The target here is a thioredoxin from Sinobaca, one of a family of small redox proteins that reduce disulfide bonds in other proteins; the sequence shown may be one domain of it. The binder is a nanobody of 113 residues. Nothing was measured at the bench: the structures came from a prediction model, and each effect was called from that model's own judgment of the interface.

The target's sequence is MEQINKEQLKQLKETSSGAVFYASPFCRTCQIAERVIEPMRKLYDVPFYKVNINEIPQEAVTEKIQSVPCLIVFKDGEPVKKMYTFDNPPYVLEQLHGELQSTLK
The starting nanobody's sequence is DVQLVESGGGLVQPGGSLRLSCAASESIISTSIMAWYRQGPGEQRELVAVIVPGGMAAYADSVKGRFTISRDNAKNMVYLLMSNLRPEDTAVYYCNRLSRSPWGQGTQVTVSS

Backbone model:
């Protein structure tokens, strides 16, 4: 997943669609979650980005992020899905498909 | 869920300092975003400061430069160091995980001459 900075995230949230994976580099559960998401993201014709929450702590306030890892799906700049659970790959895929099936490659 | 207990409040003169503490009943999940909130008399509860797992923080404009949030995951503690206190900082202060309920009892801070 491409890691993006504050300015790139702001541009995405203006009018774009995609998914943002919020993580910390010292978070083992974040590393496991990324390994689950990485093959799944390739199914969809929208970008998946990674944000280091330590670089943008205000984002936690803005999007009401309770913990990392967290994945937020944006459609046309609006948050439409927020996910915290990644230890069950079939469940994760079901949730992503529910939001992103229209973008299947 | 983790139970969180606030302490360290008291009566202080304007310009004074206090350090608030937030003790967890069990380990603070190292992945949690922690926050301090406050509620003044007749006011809505407002977010004061937030700290992310890596230790970076964000603050309400009204407290920037005067308040510092910190965390000690090994001790299951979150702190709020308050400096240059003003009467408008008078409130009950609450510690919580960001955007979570329920709330603890809080700790009263009163800034008065």
């Amino acid at each position: 997943m491409e890691q993006i900075n504050k300015e790139q995230l702001k541009q995405l949230k203006e009018t774009s669609s995609g998914a943002v994976f919020y993580a910390s580099p010292f978070c083992r559960t974040c590393q496991i979650a990324e390994r689950v998401i990485e093959p799944m993201r390739k199914l969809y014709d929208v970008p998946f980005y990674k944000v280091n929450i330590n670089e943008i702590p205000q984002e936690a306030v803005t999007e009401k992020i309770q913990s990392v890892p967290c994945l937020i799906v944006f459609k046309d700049g609006e948050p439409v899905k927020k996910m915290y659970t990644f230890d069950n790959p079939p469940y994760v895929l079901e949730q992503l498909h529910g939001e992103l099936q229209s973008t299947l490659k | 869920d983790v139970q969180l207990v606030e302490s360290g409040g008291g009566l202080v003169q304007p310009g004074g300092s206090l350090r608030l503490s937030c003790a967890a009943s069990e380990s603070i999940i190292s992945t949690s975003i922690m926050a301090w909130y406050r509620q003044g008399p007749g006011e809505q509860r407002e977010l004061v400061a937030v700290i992310v797992p890596g230790g970076m923080a964000a603050y309400a404009d009204s407290v920037k430069g005067r308040f510092t949030i910190s965390r000690d995951n090994a001790k299951n503690m979150v702190y709020l160091l308050m400096s240059n206190l003003r009467p408008e900082d008078t409130a009950v202060y609450y510690c919580n995980r960001l955007s979570r309920s329920p709330w603890g009892q809080g700790t009263q801070v009163t800034v008065s001459s």

Binder residues are numbered straight along the chain, not by an antibody scheme. In the starting model, the nanobody sat over a target helix carrying Ile53, Asn54, Pro57, Ala60 and Val61, and over the loop from Lys64 to Val68. From CDR1, Thr31 and Ile33 paired backbone to backbone with the target's Val68 and Gln66, and Ile33 also nestled among Ala60, Ile65, Gln66 and Ser67. From CDR2, Val50 met Val61, as did the framework's Leu47; Val52 covered Ile53, Asn54 and Pro57; the backbone of Gly54 hydrogen-bonded to Asn54; and Met56 lay against Asn54. From CDR3, Leu98 sat on Ala60, Ser99 met Lys64 and hydrogen-bonded to Gln66 through its backbone, and Arg100 rested on Gln66. This design was the first parent.

The first variant carried two mutations, valine in place of Ala57 and leucine in place of Arg100. In CDR2, Ala57 only grazed the target's Pro57, while Arg100, in CDR3, lay along Gln66. With both mutations in place, the binder was predicted to underperform the parent, which was kept. The model gave no trustworthy placement, so the new contacts are unknown. Leucine cannot hydrogen-bond to a polar partner like Gln66, which may have contributed, but the two changes cannot be separated.

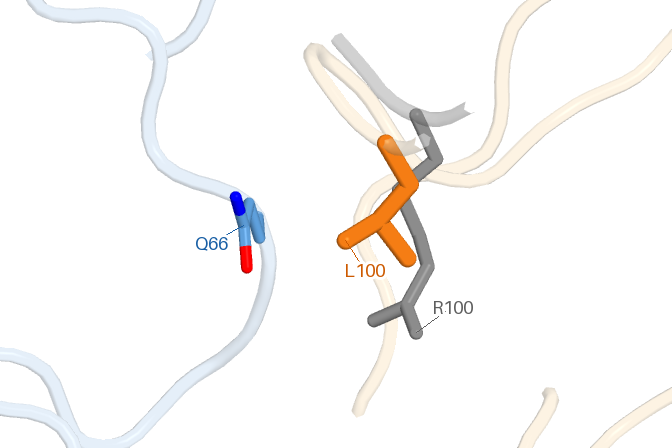
Close-up of leucine in place of Arg100, with the old side chain in gray, the new one in orange and the target's Gln66 in blue. Throughout, dashed lines are the polar contacts of just the one model drawn; some don't hold up in repeat predictions, and the text doesn't count them.

The next variant put tyrosine in place of Ala57, the small CDR2 residue that made only slight contact with the target's Pro57. With tyrosine there, predicted binding to the target was much weaker than for the parent, and the parent stayed. No reliable pose came back. A likely reason is size: a large aromatic ring replaced a single methyl group at the edge of the interface.

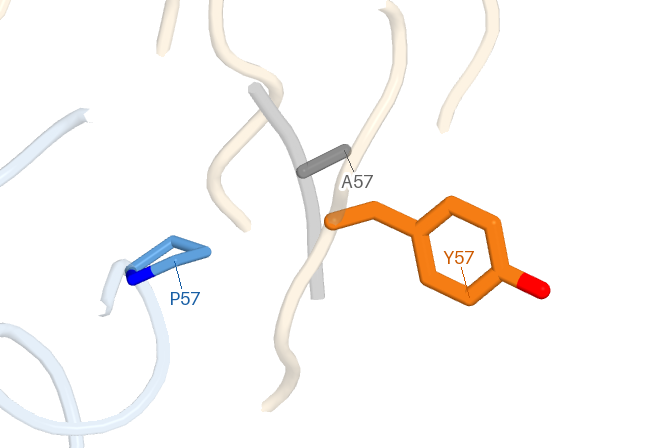
Close-up of tyrosine in place of Ala57, with the target's Pro57.

Another variant had phenylalanine in place of Met56, the CDR2 residue lying against the target's Asn54. The predicted outcome of this mutation for engagement of the target was a loss, and the parent was retained. The model could not place the new ring with confidence. A bulky, nonpolar ring is probably a poor match for the polar side chain of Asn54.

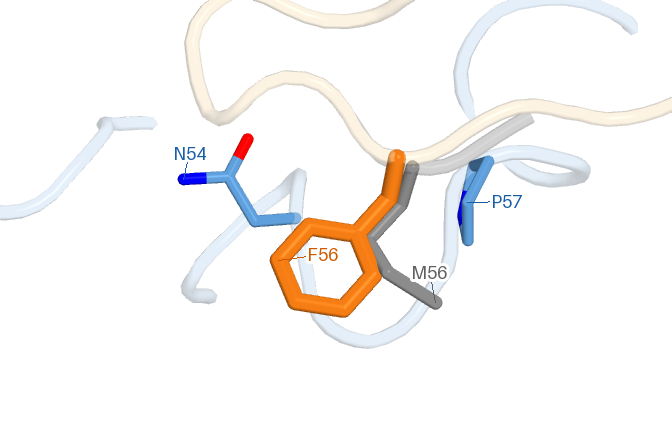
Close-up of phenylalanine in place of Met56, with the target's Asn54 and Pro57.

One position further on, a variant carried phenylalanine in place of Ala58, whose small side chain made only marginal contact with the target's Gln58. Phenylalanine in place of Ala58 was predicted to weaken binding to the target by a wide margin, so the parent did not change. The pose was again unreliable. The ring may have been too large for the space available in this version of the binder.

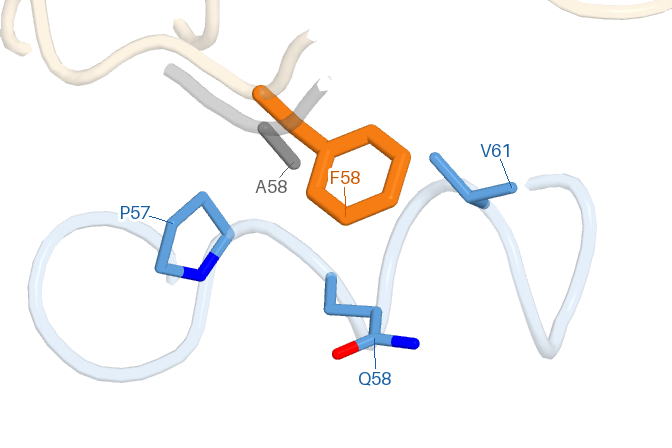
Close-up of phenylalanine in place of Ala58, with the target's Pro57, Gln58 and Val61.

Attention then moved to Val52, at the heart of the CDR2 contact, where it covered the target's Ile53, Asn54 and Pro57. The variant had tyrosine in its place. With tyrosine in place of Val52, the binder was predicted to fall far short of the parent, which was kept. The model offered no dependable contacts for the tyrosine. Its bulk was probably too much for a spot filled by a compact side chain.

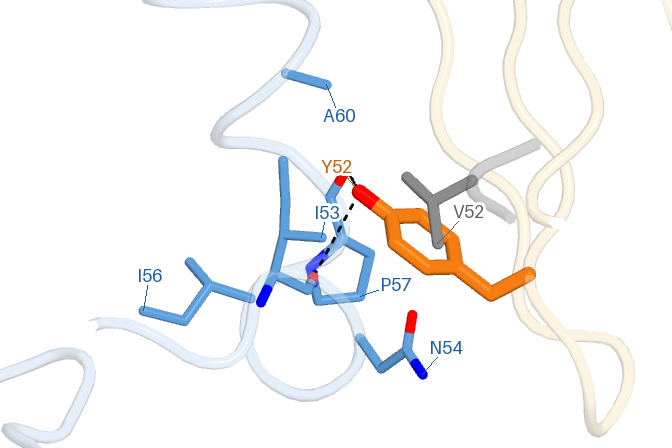
Close-up of tyrosine in place of Val52, with the target's Ile53, Asn54, Ile56, Pro57 and Ala60.

Gly54 has no side chain and met the target through its backbone, which hydrogen-bonded to Asn54. The next variant put tyrosine in place of Gly54. Predicted binding was far weaker than for the parent, and the parent stood. With no confident model of the complex, the fate of that hydrogen bond is unknown, but a large side chain where there had been none plausibly disturbed the close approach.

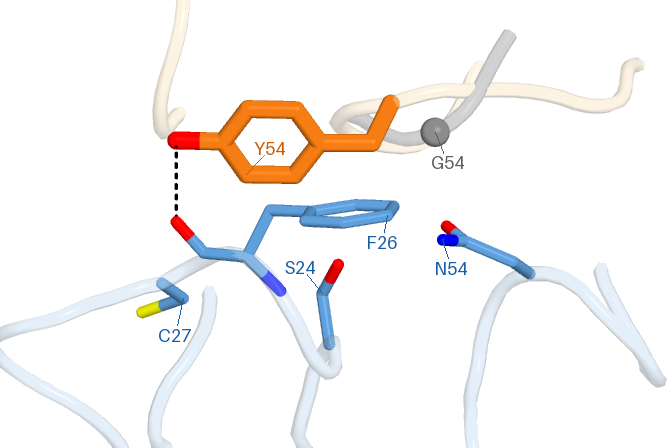
Close-up of tyrosine in place of Gly54, with the target's Ser24, Phe26, Cys27 and Asn54.

Two mutations came together in the following variant: phenylalanine in place of Pro53 and alanine in place of Leu98. Pro53, in CDR2, lightly touched the target's Ile53, Asn54 and Val68; Leu98, in CDR3, sat on Ala60. The predicted outcome of the pair for engagement of the target was a large loss, and the parent was retained. No contacts could be read from the uncertain pose. Alanine offers less nonpolar surface than leucine, which may have mattered, but the pair leaves the blame unassigned.

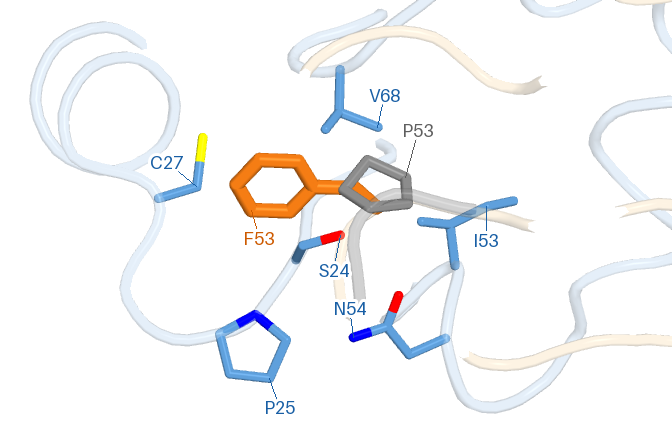
Close-up of phenylalanine in place of Pro53, with the target's Ser24, Pro25, Cys27, Ile53, Asn54 and Val68.

Glutamine was then placed at two positions at once, in place of Thr31 and in place of Val52. Thr31, in CDR1, paired through its backbone with the target's Val68 and also lay against it; Val52 covered Ile53, Asn54 and Pro57. The two glutamines together were predicted to weaken binding to the target severely, and the parent was unchanged. The interface could not be modelled reliably. Long polar side chains probably suit the nonpolar parts of these contacts poorly, though neither mutation was tested alone.

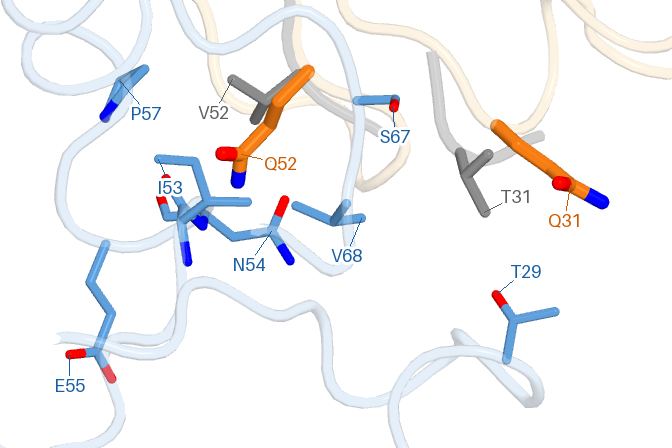
Close-up of glutamine in place of Val52 and of Thr31, with the variant laid onto the earlier design's pose and the target's Thr29, Ile53, Asn54, Glu55, Pro57, Ser67 and Val68.

Leu98 was next changed alone, with phenylalanine in place of the leucine that rested on the target's Ala60. With this mutation, the binder was predicted to underperform the parent, which remained in use. The model did not commit to a position for the ring. Phenylalanine is also nonpolar, so the likelier problem is its size and flat shape.

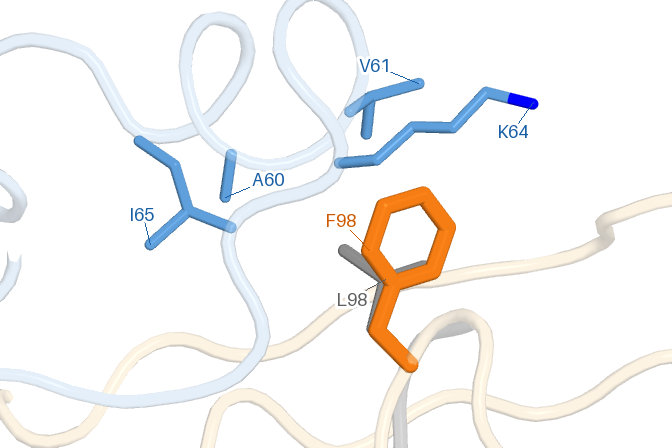
Close-up of phenylalanine in place of Leu98, with the target's Ala60, Val61, Lys64 and Ile65.

Back in CDR2, a variant had glycine in place of Met56, removing the whole side chain that lay against the target's Asn54. With glycine in place, predicted binding to the target was stronger than for the parent, and this variant became the new parent. Gly56 only skimmed Asn54 and Pro57. The gain therefore did not come from added contact here; relief from a bulky nonpolar side chain beside a polar residue is a reasonable guess.

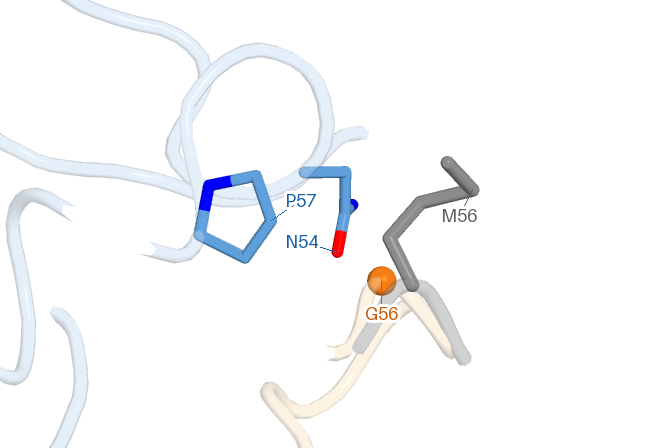
Close-up of glycine in place of Met56, with the target's Asn54 and Pro57.

On that parent, two mutations were combined: phenylalanine in place of Ala58 and serine in place of Arg100. Ala58 made slight contact with the target's Pro57 and Gln58, while Arg100 both lay on Gln66 and hydrogen-bonded to it. The predicted outcome of the pair for engagement of the target was a large improvement, and the variant became the parent. Phe58 now covered Gln58 and Val61, and Ser100 kept a hydrogen bond to Gln66. Elsewhere, Pro53 gained contact with Val68, and Arg97 with Gln66. The ring probably added nonpolar contact at Val61, but the pair's shares cannot be divided.

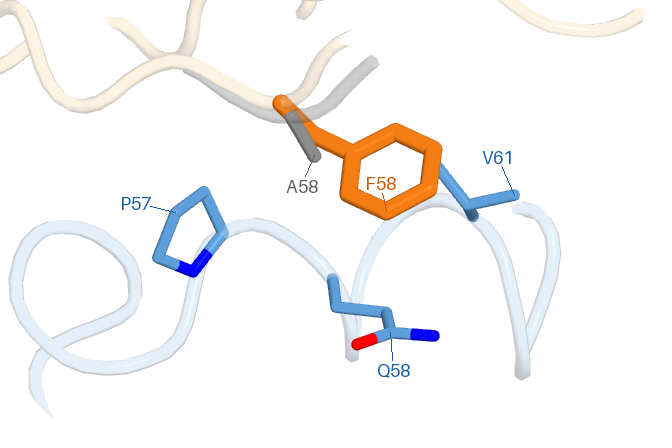
Close-up of phenylalanine in place of Ala58, with the target's Pro57, Gln58 and Val61.

The next variant returned to position 56, with tyrosine in place of Gly56, which only skimmed the target's Asn54 and Pro57. Tyrosine in place of Gly56 was predicted to weaken binding to the target greatly, so the parent held. Tyr56 did lie against Asn54, but Pro53 lost its contact with Val68, and Arg97 its contact with Gln66. The bulky ring may have gained its own contact at the expense of its neighbors'.

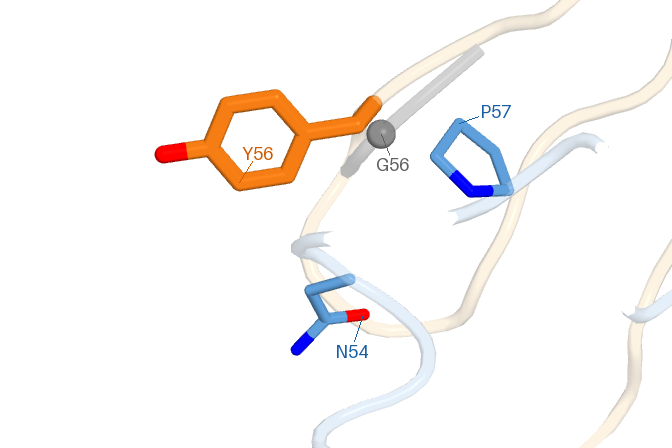
Close-up of tyrosine in place of Gly56, with the target's Asn54 and Pro57.

Methionine in place of Gly56 was then paired with isoleucine in place of Leu98. The glycine lightly touched the target's Asn54 and Pro57, and the leucine sat on Ala60. With both mutations in place, the binder was predicted to fall far below the parent, which was kept. Met56 rested on Asn54, and Ile98 met Val61 and Gln66 rather than Ala60. The loss may reflect the bulk restored at 56, the altered shape at 98, or both.

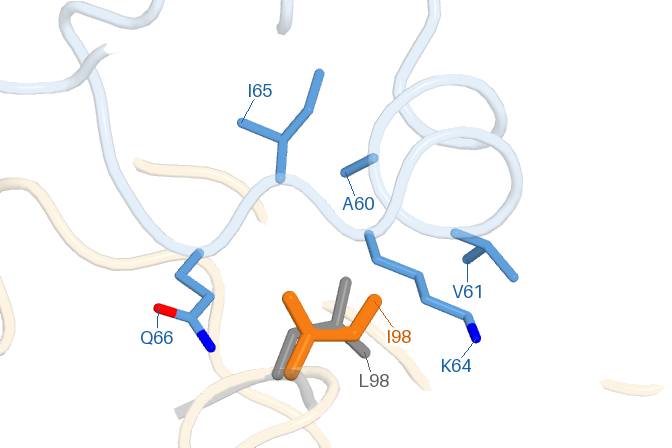
Close-up of isoleucine in place of Leu98, with the target's Ala60, Val61, Lys64, Ile65 and Gln66.

Ser99, in CDR3, met the target's Lys64 and hydrogen-bonded to Gln66 through its backbone. A variant put proline in place of Ser99. Predicted binding was much weaker than for the parent, and the parent stayed. Pro99 touched both Lys64 and Gln66, but its hydrogen bond to Gln66 was gone. Pro53 gained backbone hydrogen bonds to Ser24 and Asn54, Leu98 gained contact with Val61, and Gly54 lost its bond to Asn54. The contact tally alone does not explain so large a drop; proline's rigidity may have played a part.

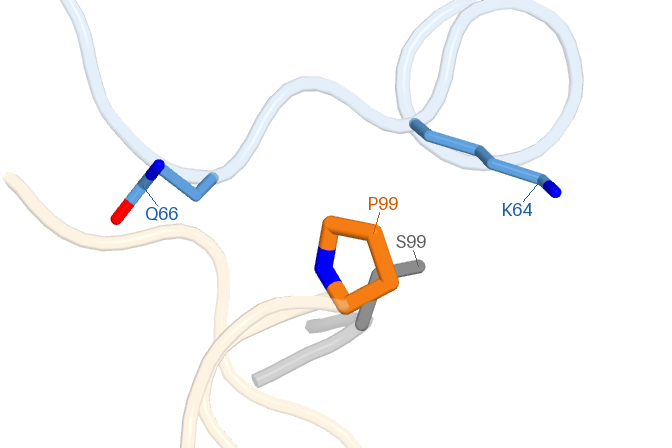
Close-up of proline in place of Ser99, with the target's Lys64 and Gln66.

Gly54, whose backbone hydrogen-bonded to the target's Asn54, was changed again, this time with aspartate in its place. The predicted outcome of this mutation for engagement of the target was a large loss, and the parent remained. The pose was too uncertain to show what the aspartate touched. A charged side chain was added where glycine had none, which may have interfered with the close backbone contact.

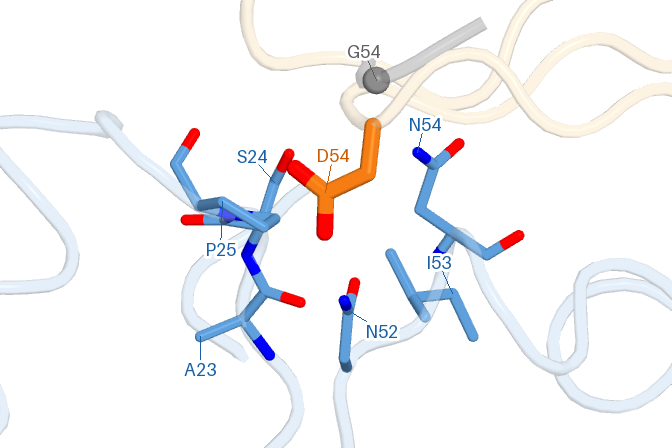
Close-up of aspartate in place of Gly54, with the variant laid onto the earlier design's pose and the target's Ala23, Ser24, Pro25, Asn52, Ile53 and Asn54.

Another double variant carried phenylalanine in place of Val50 and tyrosine in place of Val52. Val50 met the target's Val61, and Val52 covered Ile53, Asn54 and Pro57. Together, the two aromatic residues were predicted to weaken binding to the target strongly, and the parent was retained. No credible arrangement emerged. Two large rings probably overfilled a patch held by two compact valines, though their separate effects are unresolved.

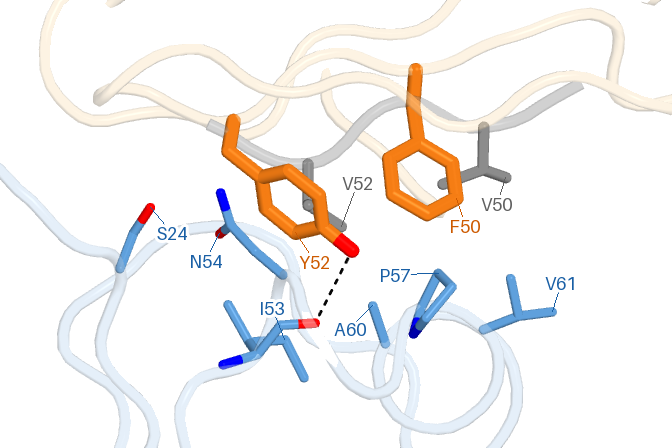
Close-up of tyrosine in place of Val52 and phenylalanine in place of Val50, with the target's Ser24, Ile53, Asn54, Pro57, Ala60 and Val61.

Val52 was then changed alone to a residue of similar size, with threonine in place of the valine on the target's Ile53, Asn54 and Pro57. With threonine in place, the binder was predicted to outbind the parent by a wide margin, and it became the new parent. Thr52 kept all three contacts and added a hydrogen bond to Asn54, while Pro53 lost its contact with Val68. The likely benefit is a polar group for Asn54 without loss of the compact nonpolar contact.

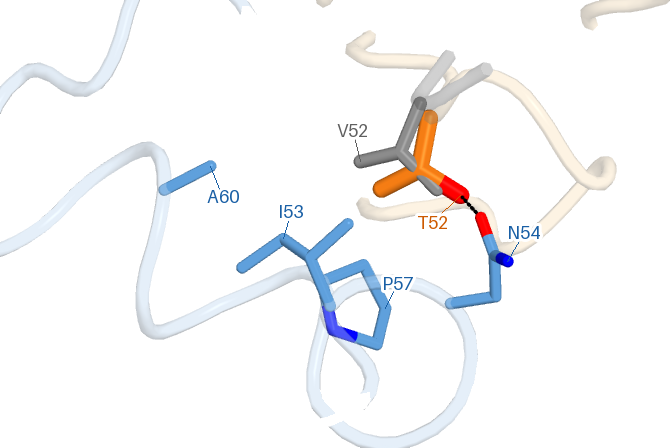
Close-up of threonine in place of Val52, with the target's Ile53, Asn54, Pro57 and Ala60.

The same position was trimmed in a variant with serine in place of Thr52, which touched the target's Ile53, Asn54 and Pro57 and hydrogen-bonded to Asn54. Predicted binding was far weaker than for the parent, which was kept. Ser52 held on to the hydrogen bond and to Ile53 and Asn54, but lost Pro57. Serine lacks threonine's methyl group, so the missing nonpolar contact probably mattered.

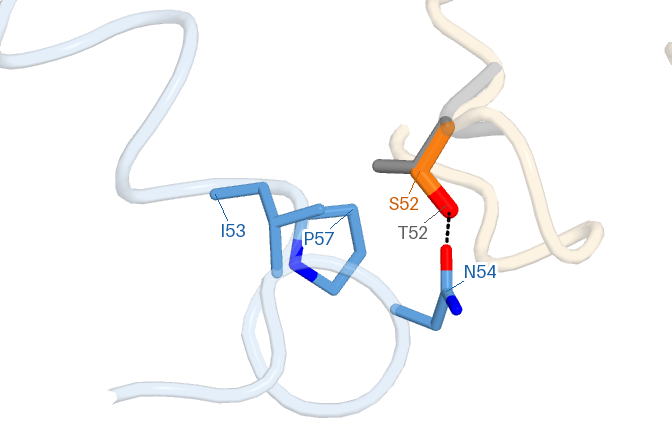
Close-up of serine in place of Thr52, with the target's Ile53, Asn54 and Pro57.

The best design overall was thus the parent with Thr52, Gly56, Phe58 and Ser100, predicted to bind far better than the starting nanobody, with an interface the model placed confidently. Whether it binds in reality is unknown.

Its sequence is DVQLVESGGGLVQPGGSLRLSCAASESIISTSIMAWYRQGPGEQRELVAVITPGGGAFYADSVKGRFTISRDNAKNMVYLLMSNLRPEDTAVYYCNRLSSSPWGQGTQVTVSS

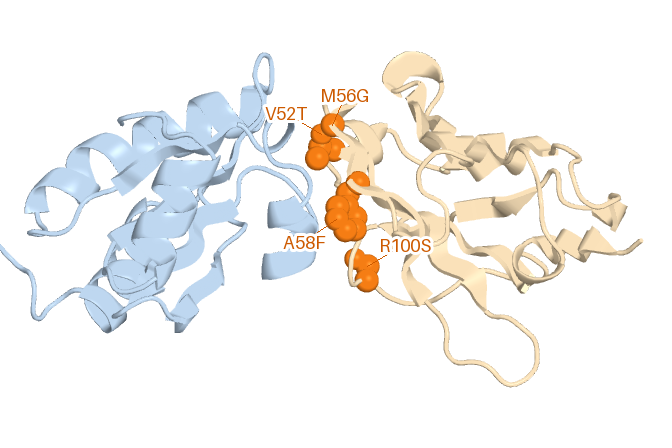
The whole final complex, with the target in pale blue, the binder in pale orange, and the side chains that differ from the start, at positions 52, 56, 58 and 100, as orange spheres.

For this thioredoxin, the predictions favor a binder that fits closely over the helix from Ile53 to Val61 and pairs with the loop from Lys64 to Val68. Position 52 carries much of that fit. It wants a compact side chain with both a methyl and a hydroxyl group: threonine was favored over valine and serine, and tyrosine did poorly alone. Position 54 wants glycine, since tyrosine and aspartate both cost a great deal. Position 56 also favors glycine; the aromatic replacements lost, even when tyrosine made more contact.

Position 58 can use a phenylalanine against Gln58 and Val61, but context matters. It failed alone in the starting binder and succeeded only beside Gly56 and Ser100, so neither its own share nor that of Ser100 is known. At position 57, small is the safer choice, as tyrosine lost badly.

In CDR3, leucine at 98 suits the nonpolar surface at Ala60: phenylalanine was worse alone, while alanine and isoleucine lost only in company with other mutations. Serine at 99 is preferred to proline. At position 100, a side chain able to hydrogen-bond with Gln66 looks sensible, though every change there was paired. Thr31, Val50 and Pro53 are best left alone for now, on weaker evidence, because they too were changed only in pairs. Ile33 and Leu47 make steady contacts but were never varied.

Above all, the predictions warn against judging a mutation by added contact alone. Large side chains in CDR2 usually cost more than they gave, and the clearest single gains came from removing bulk at 56 and adding one well-matched polar group at 52.